# Charge, Contact and Fit on a Winged Helix-Turn-Helix Domain

The target is a winged helix-turn-helix domain-containing protein from Corynebacterium, a member of a fold family best known for binding DNA. No experiment stands behind what follows: the structures are computed, and every verdict on binding is read from them.

Target sequence: MLLHISRDHPTPIPAQIAAGIRDAVATGALSPNDAIPSTRSLAEQLGVSRGSVVTAYDQLEGEGYLLTSQGAPTRIHPD

Starting binder, a 71-residue minibinder: MTAREQVEAVAEALEAFAREYPEGSPQRRHIEYRAGEIREDLAEIGEEQARRNLEDYQTLARDIVERYRAQ

The two are predicted to dock like this:
């Protein structure tokens, strides 16, 4: 997954992650039911704390973008 | 308290909060899932990484509690 994160920008890292994923859904780069990386994997890929990614994923799930289930990859919500 | 102990306290607080909801409820499953992610991270990190994560985990827990207690 291609996200751009700026550590020198005033926008907090979790907000940047959430915005990047929303944009990817809006442009069709991420489609309904696409699996996205685990919070551990994305934190490693982006070089950010896992807490930042967990916070962003929780925000996106509350907004209806993500679907989580135990033991399965996090996915873009079917709708 | 060490940073690791503070992160563990966040997970424990979420676990305690989850028990206010019935087993199998969507709220309990959500809270337990996020607490589980914190514990998984805690099992793999040292003090420096715990310090970096602490504020985010505290914010996450506060937001979850506010979300469900505001209903």
């Amino acid at each position: 997954m291609l996200l751009h994160i700026s550590r020198d920008h005033p926008t907090p890292i979790p907000a940047q992650i959430a915005a990047g994923i929303r944009d990817a859904v809006a442009t069709g780069a991420l489609s309904p039911n696409d699996a996205i990386p685990s919070t551990r994997s994305l934190a490693e890929q982006l070089g950010v704390s896992r807490g930042s990614v967990v916070t962003a994923y929780d925000q996106l799930e509350g907004e209806g973008y993500l679907l989580t289930s135990q033991g399965a990859p996090t996915r873009i919500h079917p709708d | 308290m060490t940073a690791r102990e503070q992160v563990e306290a966040v997970a424990e607080a979420l676990e305690a909060f989850a028990r206010e909801y019935p087993e199998g409820s969507p709220q309990r499953r959500h809270i337990e899932y996020r607490a589980g992610e914190i514990r998984e991270d805690l099992a793999e990190i040292g003090e420096e990484q715990a310090r970096r994560n602490l504020e985010d985990y505290q914010t996450l827990a506060r937001d979850i509690v506010e979300r469900y207690r505001a209903q």

The binder lays its helices 2 and 3 against the target. On helix 2, E37, E40, D41 and E44 face the target's T39, R40, R50 and V54, while H30 and R34 reach its acidic D58 and E61, and Y33 lies on T68 and Q70 in a loop. On helix 3, N53, D56 and Y57 cover the target stretch from S49 to T55, and L60 and R67 meet D58. Each mutant below is compared with the parent, the best design so far.

## E44→M

Claim: the E44→M mutant and the parent bind the target about equally. True or false?

False; the mutant is predicted to bind far worse. E44, on helix 2, forms a salt bridge with the target's R40. M44 only grazes that arginine. The likely reason is charge: methionine has none to offer R40. The parent stays as it was.

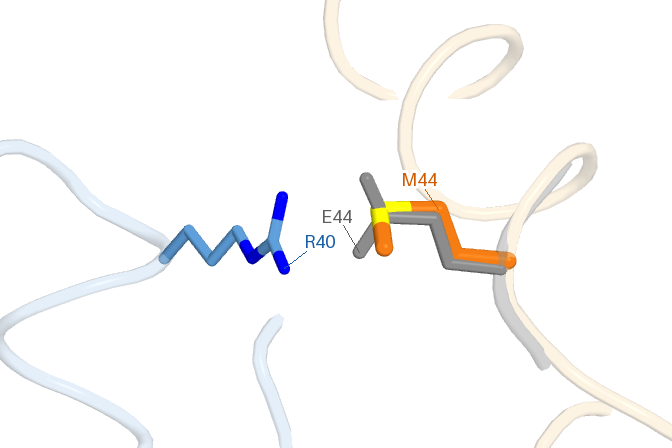
Close-up of E44→M, with the old side chain gray, the new one orange and the target's R40 blue. Only one of the repeated predictions is pictured each time, with dashes for its possible hydrogen bonds; the text goes by what most predictions agree on, which may be fewer bonds.

## E37→Y and D41→W

Relative to the parent, is the mutant carrying E37→Y and D41→W a tighter or a looser binder of the target?

Looser, by a large predicted margin. In the parent, binder E37 hydrogen-bonds to the target's T39 and lies against V54, while D41 rests on R50. The mutant yields no trustworthy placement, so its new contacts can't be read. Both substitutions swap an acid for a bulky, uncharged aromatic beside a basic patch, which probably hurts, but the pair doesn't show which one matters more. The parent is kept.

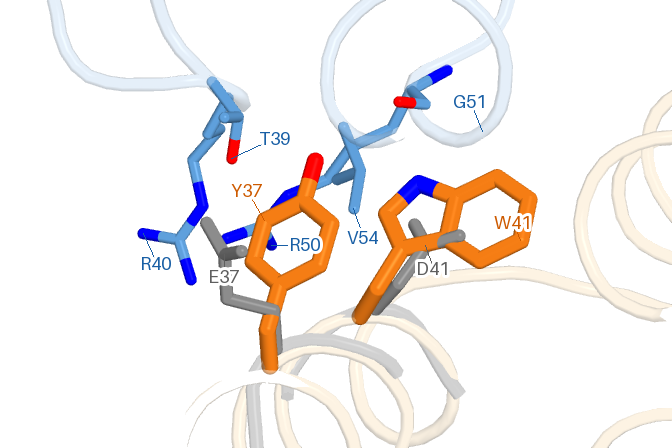
Close-up of E37→Y and D41→W, laid onto the parent's pose, with target residues T39, R40, R50, G51 and V54.

## D63→N and E66→D

Do D63→N and E66→D, made together, do anything to binding at all?

Yes, they are predicted to strengthen it. Neither helix 3 position has a steady target contact before or after, so any effect is indirect. Elsewhere, binder H30 gains a hydrogen bond to E61, E37 a salt bridge with R50, and L60 contact with V54; N53 loses its hydrogen bond to the backbone of G51, and Y57 its contact with V54. The contacts don't show how the substitutions cause this. The mutant becomes the parent.

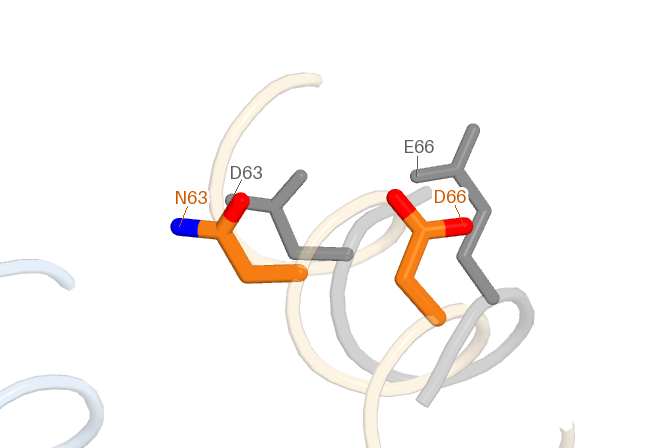
Close-up of D63→N and E66→D, with no target residue near enough to be drawn.

## I38→V and Y68→I

How do I38→V on helix 2 and Y68→I on helix 3 alter the way the binder recognises the target?

Recognition is predicted to improve. Again, neither residue steadily touches the target, before or after. Y57 regains its contact with V54, while R67 gives up a hydrogen bond to the backbone of D58. That mixed exchange doesn't explain the gain, and the two substitutions can't be separated. Both are carried forward.

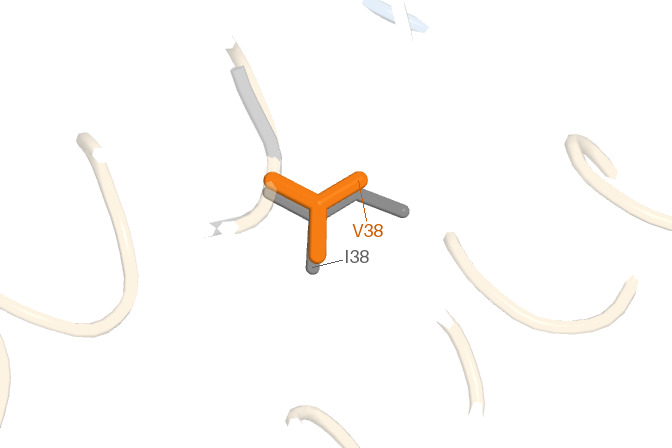
Close-up of I38→V, with no target residue near enough to be drawn.

## E40→K

Claim: the E40→K mutant and the parent bind the target about equally. True or false?

False; the mutant is predicted to bind far worse. Binder E40 holds the target's R50 in a salt bridge from helix 2. K40 scarcely meets R50, and neighbouring E37 loses its own salt bridge with the same arginine. Two positive charges repel, which probably explains the damage. The parent is unchanged.

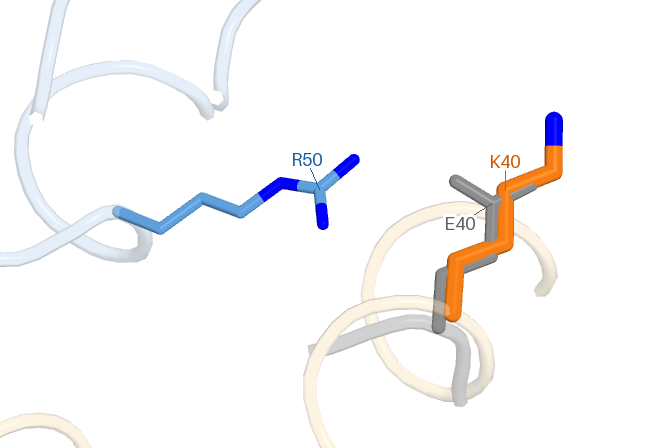
Close-up of E40→K, with the target's R50.

## E37→M and E40→M

Relative to the parent, is the mutant carrying E37→M and E40→M a tighter or a looser binder?

Much looser, as modelled. The parent's E37 hydrogen-bonds to T39, pairs with R50 and touches V54; E40 also pairs with R50. With both acids gone, the binder has no reliable pose. Methionine could still touch V54 but can't answer the arginine's charge, a plausible cause, though the two losses aren't told apart. The parent remains.

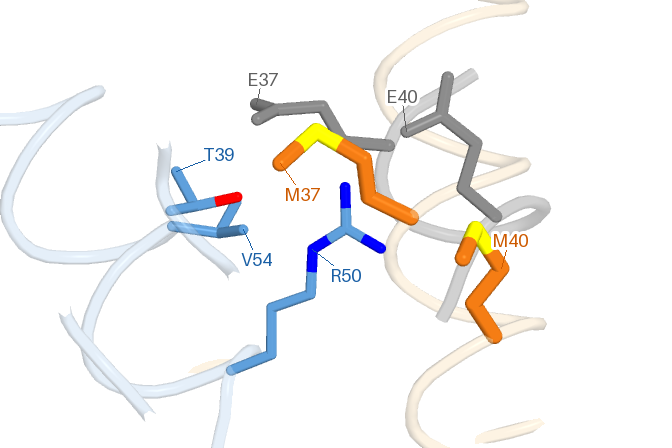
Close-up of E37→M and E40→M, with target residues T39, R50 and V54.

## Y57→M

Does Y57→M do anything to binding at all?

Yes, it is predicted to weaken it greatly. Y57, on helix 3, lies over the target's G51 and V54. The mutant has no dependable pose from which to read M57's contacts. Methionine is nonpolar and can fill space, but it lacks the tyrosine's flat ring and hydroxyl; losing one or both probably matters here. The parent stands.

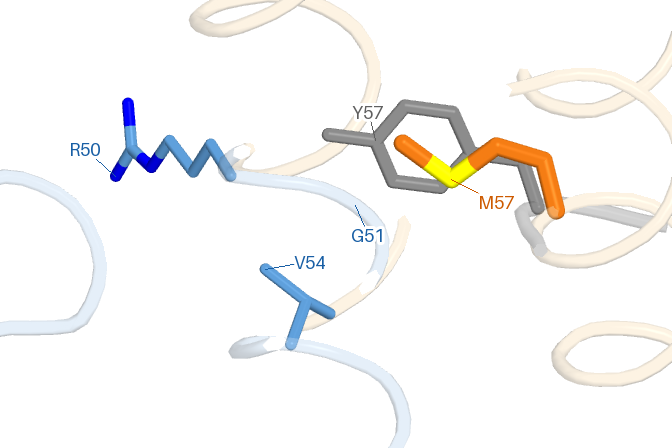
Close-up of Y57→M, with target residues R50, G51 and V54.

## D56→L

How does D56→L alter the way the binder recognises the target?

Recognition is predicted to worsen severely. On helix 3, D56 rests on G51 and S52, and its side chain hydrogen-bonds to S52 and to that residue's backbone; its own backbone bonds to T55. L56 merely skims P14, S49, G51, S52 and T55, and every one of those bonds is gone. Leucine's side chain can't hydrogen-bond, which likely leaves this polar stretch unsatisfied. The parent is retained.

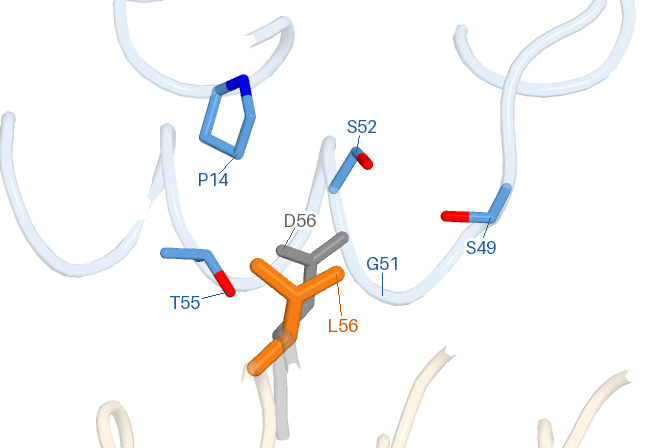
Close-up of D56→L, with target residues P14, S49, G51, S52 and T55.

## N53→Q and L60→V

Claim: the mutant carrying N53→Q and L60→V binds the target about as well as the parent. True or false?

False; it is predicted to bind far worse. Both positions are on helix 3, where N53 hydrogen-bonds to S49 and L60 sits against V54 and D58. No reliable pose emerges for the mutant. Glutamine is longer than asparagine and valine smaller than leucine, so either change of size could disturb the fit; the pair leaves that open. The parent stays.

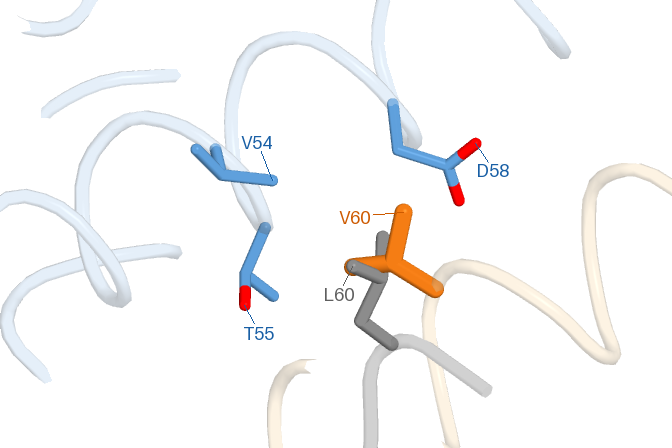
Close-up of L60→V, with target residues V54, T55 and D58.

## R34→E and Y57→F

Relative to the parent, is the mutant carrying R34→E and Y57→F a tighter or a looser binder?

Looser, and by a wide computed margin. Helix 2's R34 makes salt bridges with the target's D58 and E61, while Y57 covers G51 and V54. The mutant has no settled pose. Glutamate at 34 would put a negative charge near two others, a likely source of trouble. Phenylalanine keeps the ring but drops the hydroxyl, and its share of the loss is unknown. The parent holds.

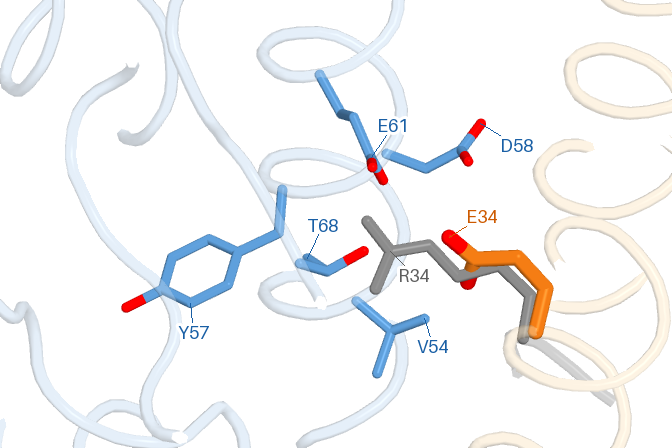
Close-up of R34→E, laid onto the parent's pose, with target residues V54, Y57, D58, E61 and T68.

## R52→E

Does R52→E do anything to binding at all?

Yes, it is predicted to strengthen it. Position 52, on helix 3, has no steady target contact as arginine or as glutamate, despite the reversal of charge. Nearby, N53 regains a hydrogen bond to the backbone of G51, while Y57 loses its contact with V54. These small shifts don't settle the cause. E52 joins the parent.

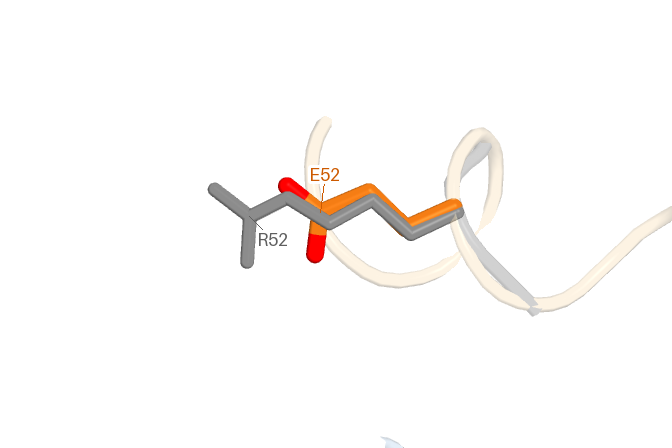
Close-up of R52→E, with no target residue near enough to be drawn.

## H30→N and I64→Y

How do H30→N and I64→Y alter the way the binder recognises the target?

Recognition is predicted to worsen greatly. From helix 2, H30 hydrogen-bonds to D58 and E61 and touches E61; from helix 3, I64 lies against D58. The mutant's pose can't be trusted, so the replacements' contacts are unknown. Tyrosine is much larger than isoleucine and may crowd the site, but this pair alone can't assign blame. The parent is kept.

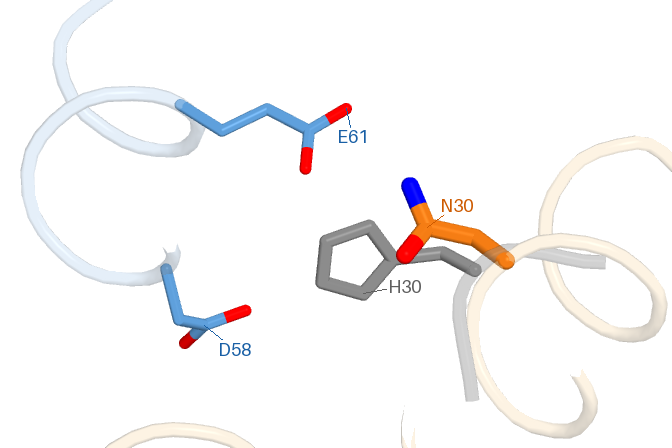
Close-up of H30→N, laid onto the parent's pose, with target residues D58 and E61.

## Y33→T and D41→I

Claim: the mutant carrying Y33→T and D41→I binds the target about as well as the parent. True or false?

False; it is predicted to bind far worse. Both positions are on helix 2. Y33 loses its contact with T68 when it becomes the smaller threonine, whereas I41 still touches R50, as D41 did. E37 also loses its hydrogen bond to T39 and its salt bridge with R50. New contacts from D56 to P14 and L60 to T55 don't compensate. Removing an acid beside R50 may contribute, but the substitutions remain entangled. The parent stays.

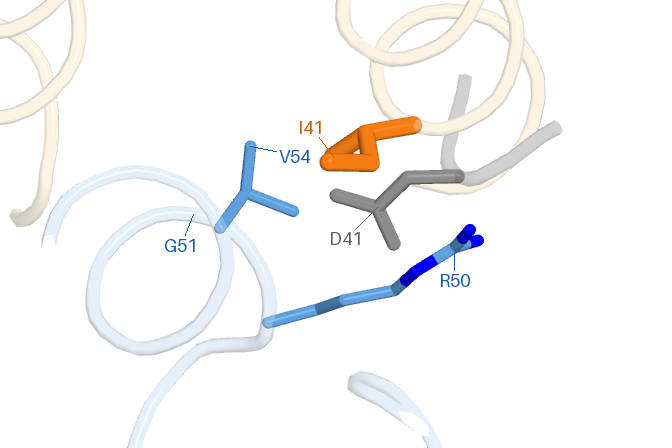
Close-up of D41→I, with target residues R50, G51 and V54.

## L60→M

Relative to the parent, is the L60→M mutant a tighter or a looser binder of the target?

Looser, by the prediction, though not drastically. M60 keeps L60's contacts with V54 and D58 and even adds T55. Elsewhere, N53 and D56 lose hydrogen bonds to the backbones of G51 and S52, while R34 gains one to the backbone of Y57. Contact at position 60 therefore doesn't explain the drop; methionine's different shape may simply fit less well. The parent remains.

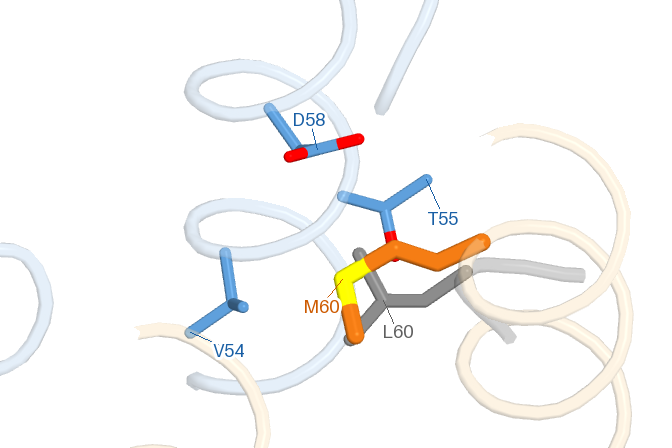
Close-up of L60→M, with target residues V54, T55 and D58.

## N53→A

Does N53→A do anything to binding at all?

Yes, it is predicted to strengthen it. N53 hydrogen-bonds to the backbone of G51, and A53 has only a faint touch on S49. D56 gains contact with P14 but loses its hydrogen bond to the backbone of S52. On paper more is lost than gained, so the contacts don't account for the result; perhaps the small alanine simply sits more easily here. It is carried forward.

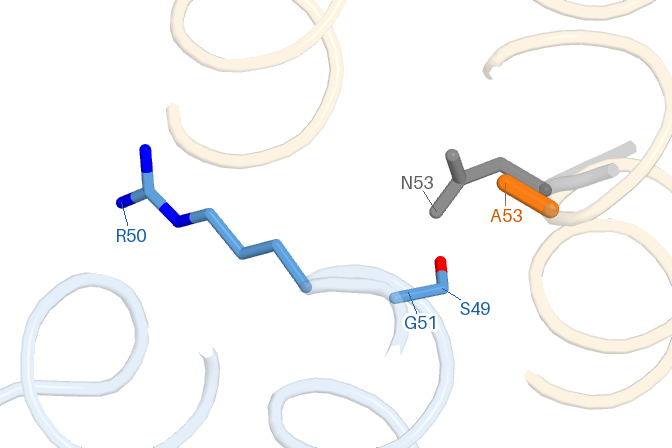
Close-up of N53→A, with target residues S49, R50 and G51.

## H30→A

How does H30→A alter the way the binder recognises the target?

Recognition is predicted to be essentially unchanged. H30 hydrogen-bonds to D58 and touches E61, and A30 has no steady contact with either. The histidine's contacts thus seem to add little, perhaps because R34 already meets both acids. The parent keeps H30.

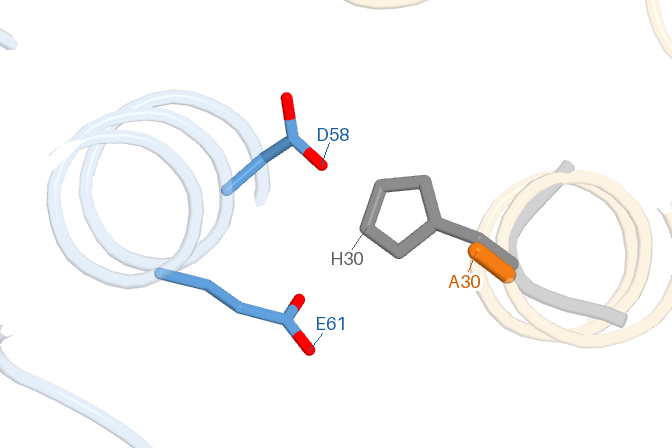
Close-up of H30→A, with target residues D58 and E61.

## The design that remains

The best design is the parent after N53→A. It carries D63→N, E66→D, I38→V, Y68→I, R52→E and N53→A, and is predicted to bind far better than the starting binder.

Final binder: MTAREQVEAVAEALEAFAREYPEGSPQRRHIEYRAGEVREDLAEIGEEQAREALEDYQTLARNIVDRIRAQ

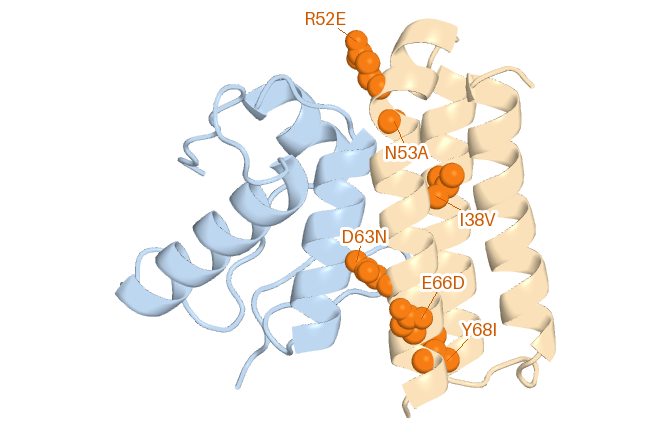
The whole final complex, with the target pale blue, the binder pale orange and the side chains that differ from the start shown as orange spheres.

## What this target wants from a binder

The predictions favor a binder matched to the target's charges. Facing R40 and R50, they favor acids: E44 and E40 each fail when replaced alone, while E37 and D41 were tested only in pairs, so their separate worth is less certain. Facing D58 and E61, a positive R34 looks suitable, though its reversal came with a second substitution.

On helix 3, D56 should stay polar to serve S52, and Y57 should not become methionine; whether phenylalanine would do is unresolved. Leucine suits position 60 better than methionine. Y33 probably belongs over T68, though its loss was never tested alone.

Not every contact deserves protection. H30 appears dispensable, and alanine outdoes asparagine at 53. Substitutions at 38, 52, 63, 66 and 68, away from steady contact, accompany predicted gains, so such positions are worth exploring even when the contacts can't say why. What to avoid is clearer: like charges facing each other, and oily side chains where an acid meets an arginine.